Mutating a minibinder against a Luteibacter anthropi protein

The target is the DUF2188 domain-containing protein from Luteibacter anthropi.

Target sequence: MSPIFIFYPEINGRSWRVLVSGGKKTEFAKEGQAVAFAMSSAETLKRRGRAVKVFKESLAGHWVQLPIPVSSTQLPLGG

Starting binder sequence: SPARLARAYLRGYADTGDETILEELIRMARGYSPADRDNLEPMLNAYIAEAEHDGNDDKRRAYSRILDEALP

Structure prediction before any mutation:
Amino acid sequence: MSPIFIFYPEINGRSWRVLVSGGKKTEFAKEGQAVAFAMSSAETLKRRGRAVKVFKESLAGHWVQLPIPVSSTQLPLGG
Amino acid sequence: SPARLARAYLRGYADTGDETILEELIRMARGYSPADRDNLEPMLNAYIAEAEHDGNDDKRRAYSRILDEALP
């Protein structure tokens, strides 16, 4: 199972951090950007045959699993 | 709340390296309800993964110690 973690910004920082299992840690200014990147990364890992879960930290320190949207039956248009 | 407090303790350790913060978190976590344990474990897993990515062996060992000693 390949976890993807979305970290809430630290008090001294303003960046949402996304850590992809076996991959890069990437920073985003906005929550929506971090979530979108995490979901795109999850789809890529799923296409490679990996079981994937996405976890997100809240302001209160709670970690919740986010649902990964069911992919359309259409193929990606460019890759 | 226990989740907010645990997160604050992990941040305090990250900022200072103060081992007494880890010891206090371990002591608190041994008394956690099942719900609070259910939250602490994924929190630690996430921060362990980040420490491993960053090559920070001190954090990785410290956070792993909390898992081993508080959530056996």
């Amino acid at each position: 199972m390949s976890p993807i973690f979305i970290f809430y910004p630290e008090i001294n920082g303003r960046s949402w951090r996304v850590l992809v299992s076996g991959g890069k840690k990437t920073e985003f200014a906005k929550e929506g950007q971090a979530v979108a990147f995490a979901m795109s990364s999850a789809e890529t890992l799923k296409r490679r045959g990996r079981a994937v879960k996405v976890f997100k930290e809240s302001l209160a320190g709670h970690w919740v699993q986010l649902p990964i949207p069911v992919s359309s039956t259409q193929l990606p248009l460019g890759g | 709340s226990p989740a907010r407090l645990a997160r604050a303790y992990l941040r305090g350790y990250a900022d200072t390296g103060d081992e007494t913060i880890l010891e206090e978190l371990i002591r608190m976590a041994r008394g956690y309800s099942p719900a609070d344990r259910d939250n602490l474990e994924p929190m630690l897993n996430a921060y362990i993964a980040e420490a491993e990515h960053d090559g920070n062996d001190d954090k990785r060992r410290a956070y792993s110690r909390i898992l081993d000693e508080a959530l056996p």

All structures and outcomes here are computed predictions, and none has been confirmed by experiment.

Q: What is the expected binding outcome of p.Ala46Met/p.Glu50Val in the binder's third helix?

A: Probably much diminished binding. In the starting design, the parent here, Ala46 nestles against target Phe5, Phe7 and Trp63, while Glu50 forms salt bridges with target Arg17 and Lys25. The variant cannot be placed reliably on the target. Crowding, lost charge pairing or both could be responsible.

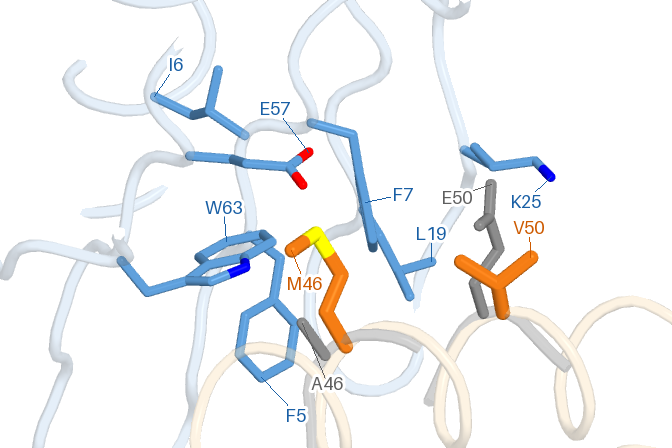
Mutations p.Ala46Met/p.Glu50Val overlaid on the parent's pose near target Phe5, Phe7, Lys25 and Trp63, with old side chains gray, new ones orange and target residues blue. Dashes in these pictures mark polar contacts in a single prediction; the text goes by what most predictions agree on, which may be fewer bonds.

Q: Is the p.Glu50Tyr variant expected to bind less well than the parent?

A: Yes, far weaker binding is predicted. No dependable binding arrangement emerges. Tyrosine lacks the negative charge that pairs with target Arg17 and Lys25, which suggests that those salt bridges help anchor the binder.

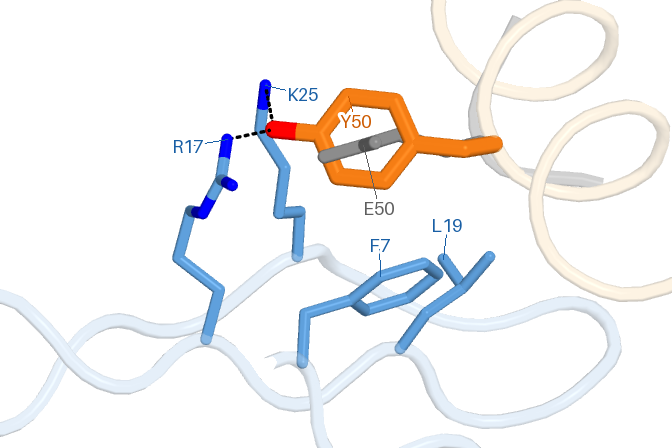
Mutation p.Glu50Tyr beside target Phe7, Arg17, Leu19 and Lys25.

Q: Suppose someone swaps in p.Pro42Met/p.Ala49Gly. Would that be an upgrade for predicted binding?

A: Yes, a predicted upgrade, and this variant becomes the parent. In the third helix, Pro42 rests on target Trp63, and the longer methionine also reaches target Phe55. Gly49 gives up alanine's contact with target Phe5 and only grazes target Leu19. Broader hydrophobic packing may explain the gain, though this variant alone cannot separate the mutations.

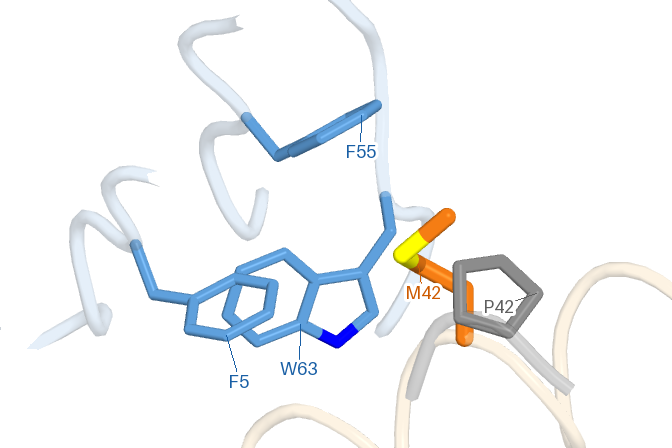
Mutation p.Pro42Met beside target Phe5, Phe55 and Trp63.

Q: What is the expected binding outcome of p.Tyr47Trp?

A: Probably diminished binding. Tyr47, in the binder's third helix, lies against target Phe7 and hydrogen bonds to target Glu57. Tryptophan loses that bond and scarcely meets Phe7, so the larger ring seems a poorer fit.

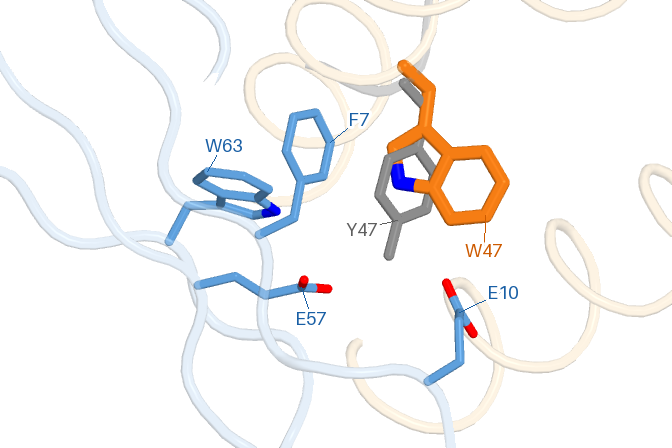
Mutation p.Tyr47Trp among target Phe7, Glu10, Glu57 and Trp63.

Q: Is p.Arg11Met/p.Glu50Gln expected to bind less well than the parent?

A: Yes, much weaker binding is predicted. The parent pairs Arg11, in its first helix, with target Glu10, and Glu50 with target Arg17 and Lys25. Both replacements are neutral, and the binder's placement becomes uncertain. Lost charge pairing is a likely cause, but each mutation's share is unknown.

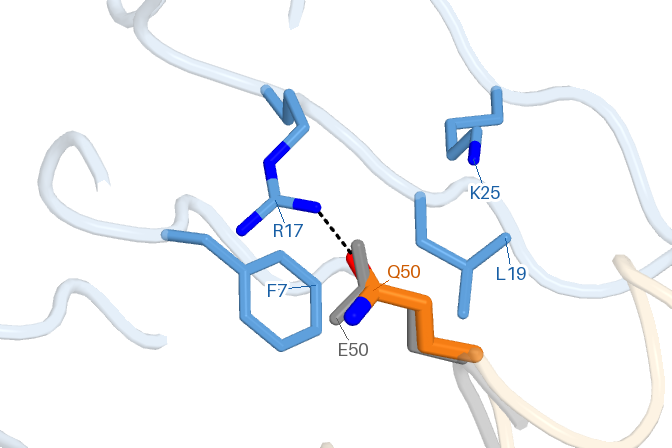
Mutation p.Glu50Gln near target Phe7, Arg17, Leu19 and Lys25.

Q: Suppose someone introduces p.Ala3Arg/p.Glu50Ser. Would that be an upgrade?

A: No, a large predicted downgrade. Ala3, early in the binder's first helix, touches target Gly61 and His62, and Glu50 holds its salt bridges. Neither Arg3 nor Ser50 keeps a consistent contact, and the binder shifts on the target. Arginine may be too bulky for its site, and serine is short and uncharged.

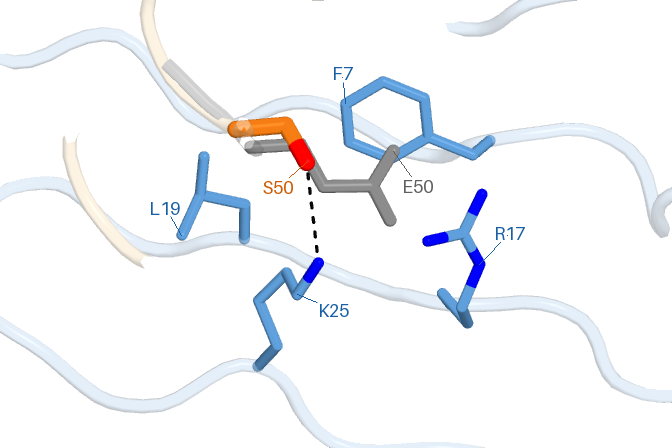
Mutation p.Glu50Ser with target Phe7, Arg17, Leu19 and Lys25.

Q: What is the expected binding outcome of p.Arg4Lys/p.Tyr47Trp?

A: Probably greatly diminished binding. Trp47 again loses the hydrogen bond to target Glu57. In the first helix, Arg4 makes a backbone-to-backbone hydrogen bond with target Ala60, a loop residue that Lys4 merely brushes. The drop exceeds that of p.Tyr47Trp alone, suggesting that lysine adds a cost despite keeping the charge.

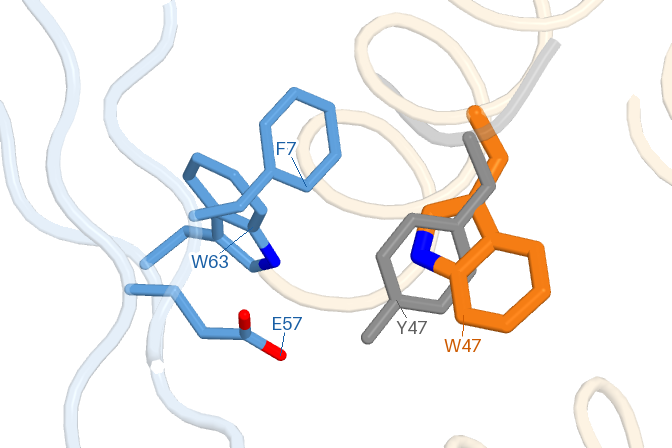
Mutation p.Tyr47Trp beside target Phe7, Glu57 and Trp63.

Q: Is p.Arg11Lys/p.Met43Glu expected to bind less well than the parent?

A: Yes, far weaker binding is predicted. In the parent, Arg11 pairs with target Glu10, and Met43 in the third helix lies against target Gly61 and Trp63. The variant has no trustworthy placement. Lysine preserves the charge, whereas glutamate brings one to a nonpolar contact, making it the likelier, though unproven, culprit.

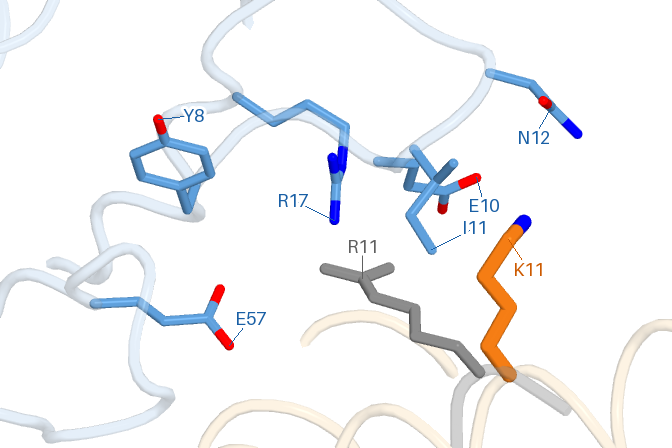
Mutation p.Arg11Lys overlaid on the parent's pose near target Glu10, Arg17 and Glu57.

Q: Suppose someone swaps in p.Gly49Ala. Would that be an upgrade for predicted binding?

A: Yes, a large predicted upgrade, giving a new parent. Where glycine only skims target Leu19, alanine's methyl group regains contact with target Phe5, and it probably steadies the helix too. The binder now differs from the start only by p.Pro42Met, so that mutation accounts for the net gain so far.

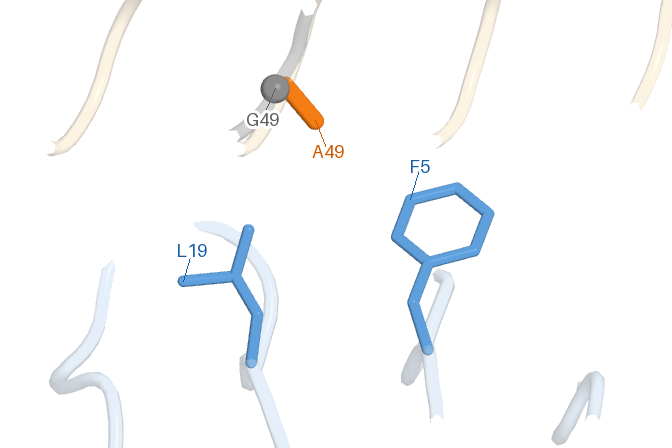
Mutation p.Gly49Ala beside target Phe5 and Leu19.

Q: What is the expected binding outcome of p.Arg4Ala/p.Tyr47Phe?

A: Probably diminished binding. Ala4 retains the backbone hydrogen bond to target Ala60. Phe47 still meets target Phe7 but has no hydroxyl to offer target Glu57. That missing bond is a plausible cause, although the mutations are not tested separately.

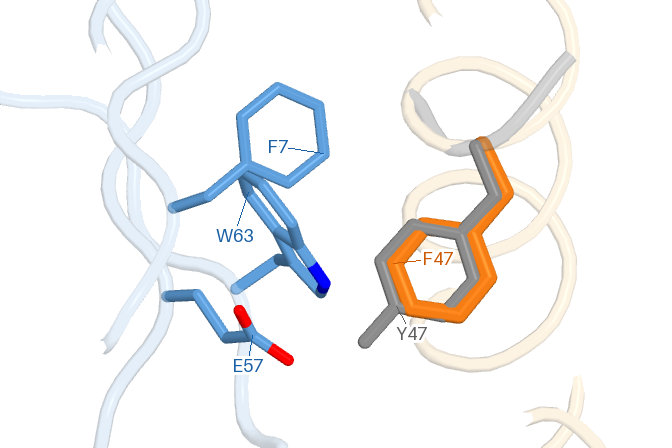
Mutation p.Tyr47Phe near target Phe7, Glu57 and Trp63.

Q: Is p.Arg7Tyr/p.Ala46Tyr expected to bind less well than the parent?

A: Yes, much weaker binding is predicted. Arg7, in the binder's first helix, forms a salt bridge with target Glu57 and hydrogen bonds to the backbone of target Ser58 and Leu59. Tyr7 removes the charge, while Tyr46 may crowd the target's aromatic patch. Either could explain why no convincing complex is modelled.

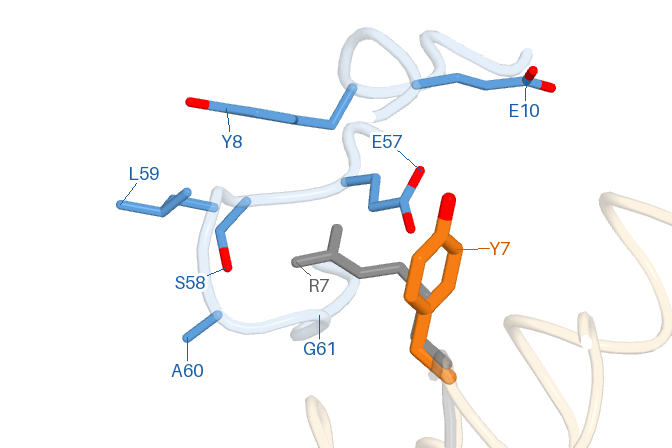
Mutation p.Arg7Tyr overlaid on the parent's pose near target Glu57, Ser58 and Leu59.

Q: Suppose someone introduces p.Arg7His/p.Asn39Leu. Would that be an upgrade?

A: No, a steep predicted downgrade. Histidine is shorter than arginine and mostly neutral, so it is a poor partner for target Glu57. Leucine's side chain cannot replace the hydrogen bonds from Asn39, in the third helix, to the backbone of target Gly61 and Trp63. The binder's position becomes unclear, perhaps through both losses.

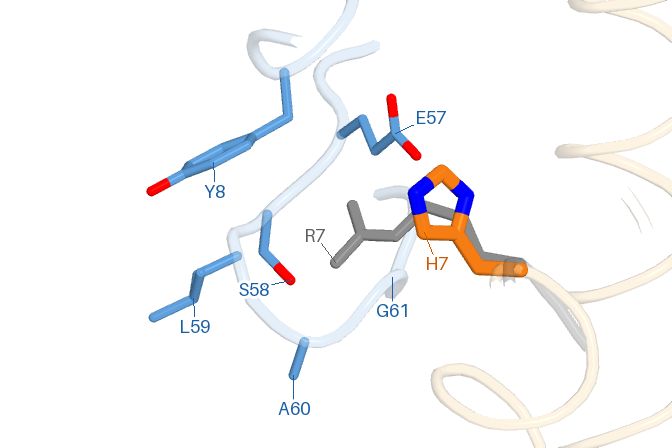
Mutation p.Arg7His overlaid on the parent's pose beside target Tyr8, Glu57, Ser58 and Leu59.

Q: What is the expected binding outcome of p.Ala46Phe?

A: Probably sharply diminished binding. Phenylalanine keeps alanine's contacts with target Phe5, Phe7 and Trp63 and adds target Phe55, so the contacts alone do not explain the result. One possibility is that a large ring stops the helix from seating comfortably.

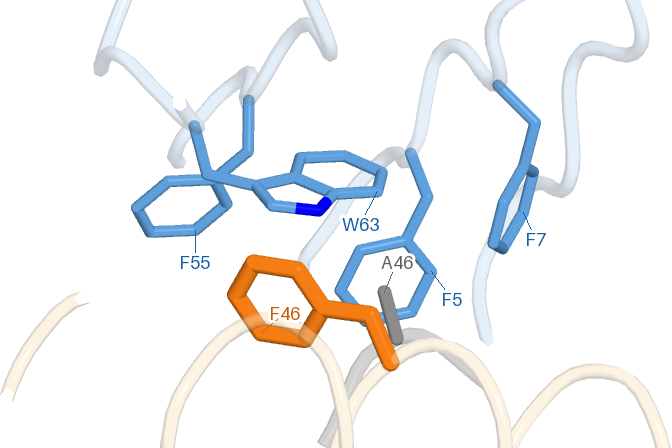
Mutation p.Ala46Phe among target Phe5, Phe7, Phe55 and Trp63.

Q: Is p.Ala3Pro/p.Met42Val expected to bind less well than the parent?

A: No, better binding is predicted, and both mutations pass into the new parent. Pro3 touches target Gly61 and His62 as alanine does, and Val42 keeps methionine's contacts with target Phe55 and Trp63. The unchanged partners leave the gain unexplained. Proline is often tolerated in a helix's first turn, and both residues are less flexible than those they replace, which might help.

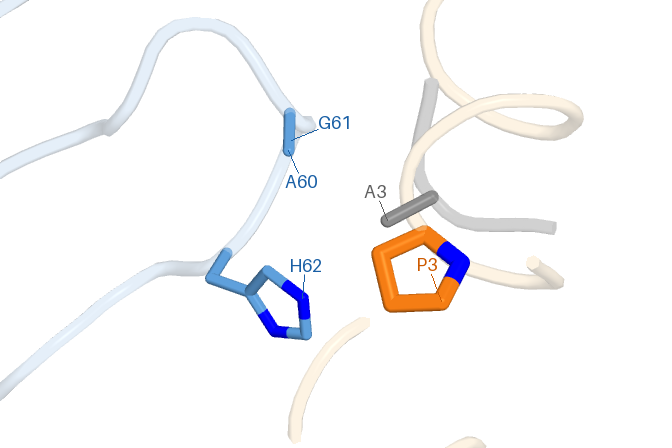
Mutation p.Ala3Pro beside target Ala60, Gly61 and His62.

Q: Suppose someone swaps in p.Glu50Phe/p.Asp54Val. Would that be an upgrade for predicted binding?

A: No, a predicted downgrade. Phe50 leans on target Arg17 and Lys25 without forming salt bridges. A turn further along the helix, Asp54 pairs with target Lys25, whereas Val54 finds no lasting partner. Nonpolar contact apparently does not make up for the lost charges.

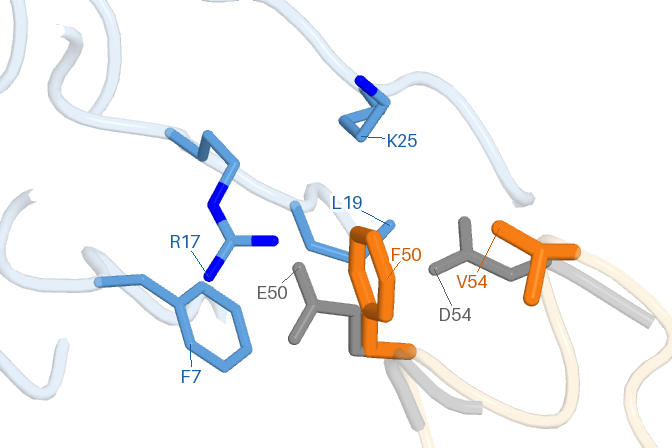
Mutations p.Glu50Phe/p.Asp54Val near target Phe7, Arg17, Leu19 and Lys25.

Q: What is the expected binding outcome of p.Asn45Ile?

A: Probably about unchanged binding, so the parent stays. Asn45, in the binder's third helix, hardly reaches target Phe5, while isoleucine settles against it. The added hydrophobic contact may be too peripheral to matter.

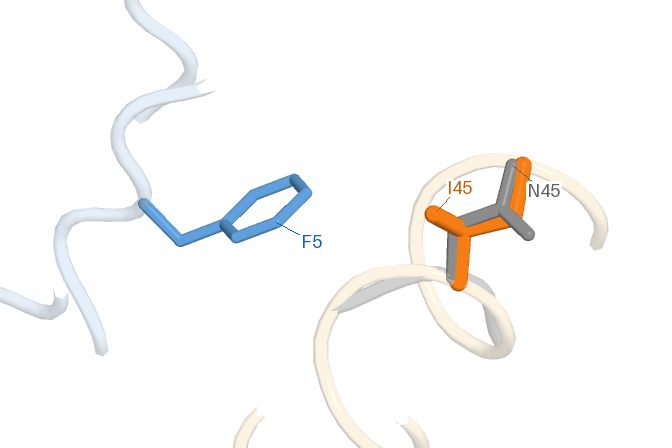
Mutation p.Asn45Ile beside target Phe5.

Q: Is p.Glu50Val/p.Asp54Tyr expected to bind less well than the parent?

A: Yes, far weaker binding is predicted. Val50 still touches target Phe7, and Tyr54 hydrogen bonds to target Lys25, but both positions lose their salt bridges. Binder Tyr47 also loses contact with target Phe7. A neutral hydrogen bond seems insufficient for this positively charged patch.

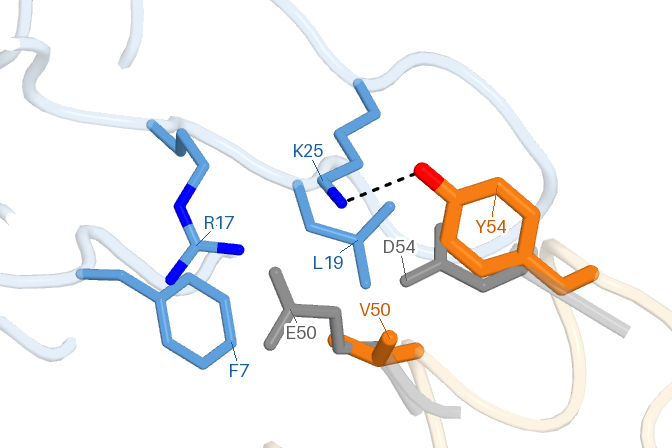
Mutations p.Glu50Val/p.Asp54Tyr with target Phe7, Arg17, Leu19 and Lys25.

Q: Suppose someone introduces p.Glu50Val alone. Would that be an upgrade?

A: No, a large predicted downgrade. Valine stays against target Phe7 but cannot pair with target Arg17 or Lys25, and binder Tyr47 loses its hydrogen bond to target Glu57. Even with Asp54 present, the binder appears to depend on Glu50, perhaps for alignment as well as attraction.

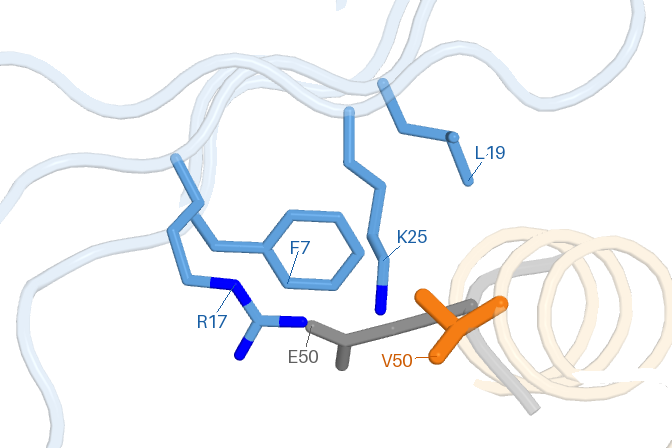
Mutation p.Glu50Val beside target Phe7, Arg17, Leu19 and Lys25.

Q: What is the expected binding outcome of p.Arg4Glu/p.Ala46Gly?

A: Probably diminished binding. Glu4 keeps the backbone hydrogen bond to target Ala60 but no longer rests against that residue. Gly46 loses target Trp63 and only grazes target Phe5 and Phe7. Removing the methyl group may leave a gap, though the charge reversal could also contribute.

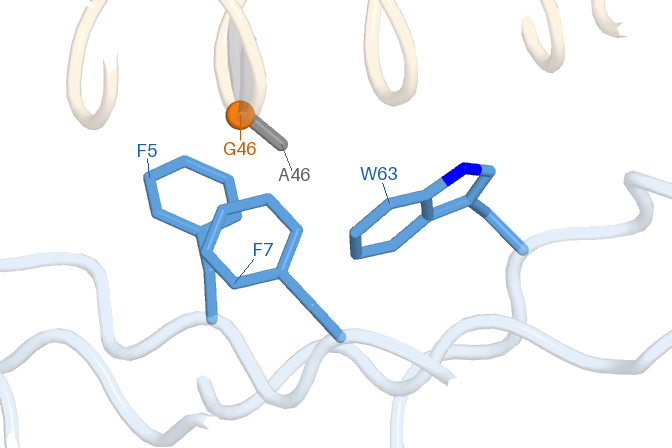
Mutation p.Ala46Gly near target Phe5, Phe7 and Trp63.

The best design overall carries p.Ala3Pro/p.Pro42Val relative to the start. It is predicted to bind far better than the starting binder, with a confidently modelled interface.

Final binder sequence: SPPRLARAYLRGYADTGDETILEELIRMARGYSPADRDNLEVMLNAYIAEAEHDGNDDKRRAYSRILDEALP

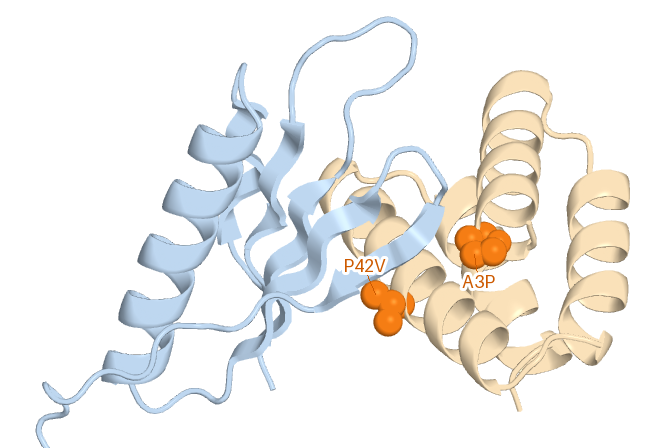
The whole final complex, with the target pale blue, the binder pale orange and the side chains of p.Ala3Pro/p.Pro42Val as orange spheres.

The predictions favor a binder whose third helix lays compact nonpolar side chains on the target's aromatic strand residues Phe5, Phe7, Phe55 and Trp63. Alanine is preferred at binder positions 46 and 49. Position 42 suits a hydrophobic residue that reaches both target Phe55 and Trp63, either methionine or, best when accompanied by Pro3, valine. Binder Met43 adds to this packing.

Around that core, the predictions favor matched charges and hydrogen bonds. The clearest case is binder Glu50 facing target Arg17 and Lys25, followed by Tyr47 with its hydroxyl on target Glu57. Binder Arg7, Arg11 and Asp54 pair with target Glu57, Glu10 and Lys25 respectively, while Asn39 and the backbone of Arg4 bond to the target's backbone. These also seem worth keeping, although they are changed only alongside other mutations.

The predictions argue against removing the charge at binder position 50, adding bulk at 46, placing tryptophan at 47 or using glycine at 49. Less directly, they disfavor glycine at 46, lysine at 4 and an acid at 43. Extra hydrophobic contact alone does not ensure better predicted binding.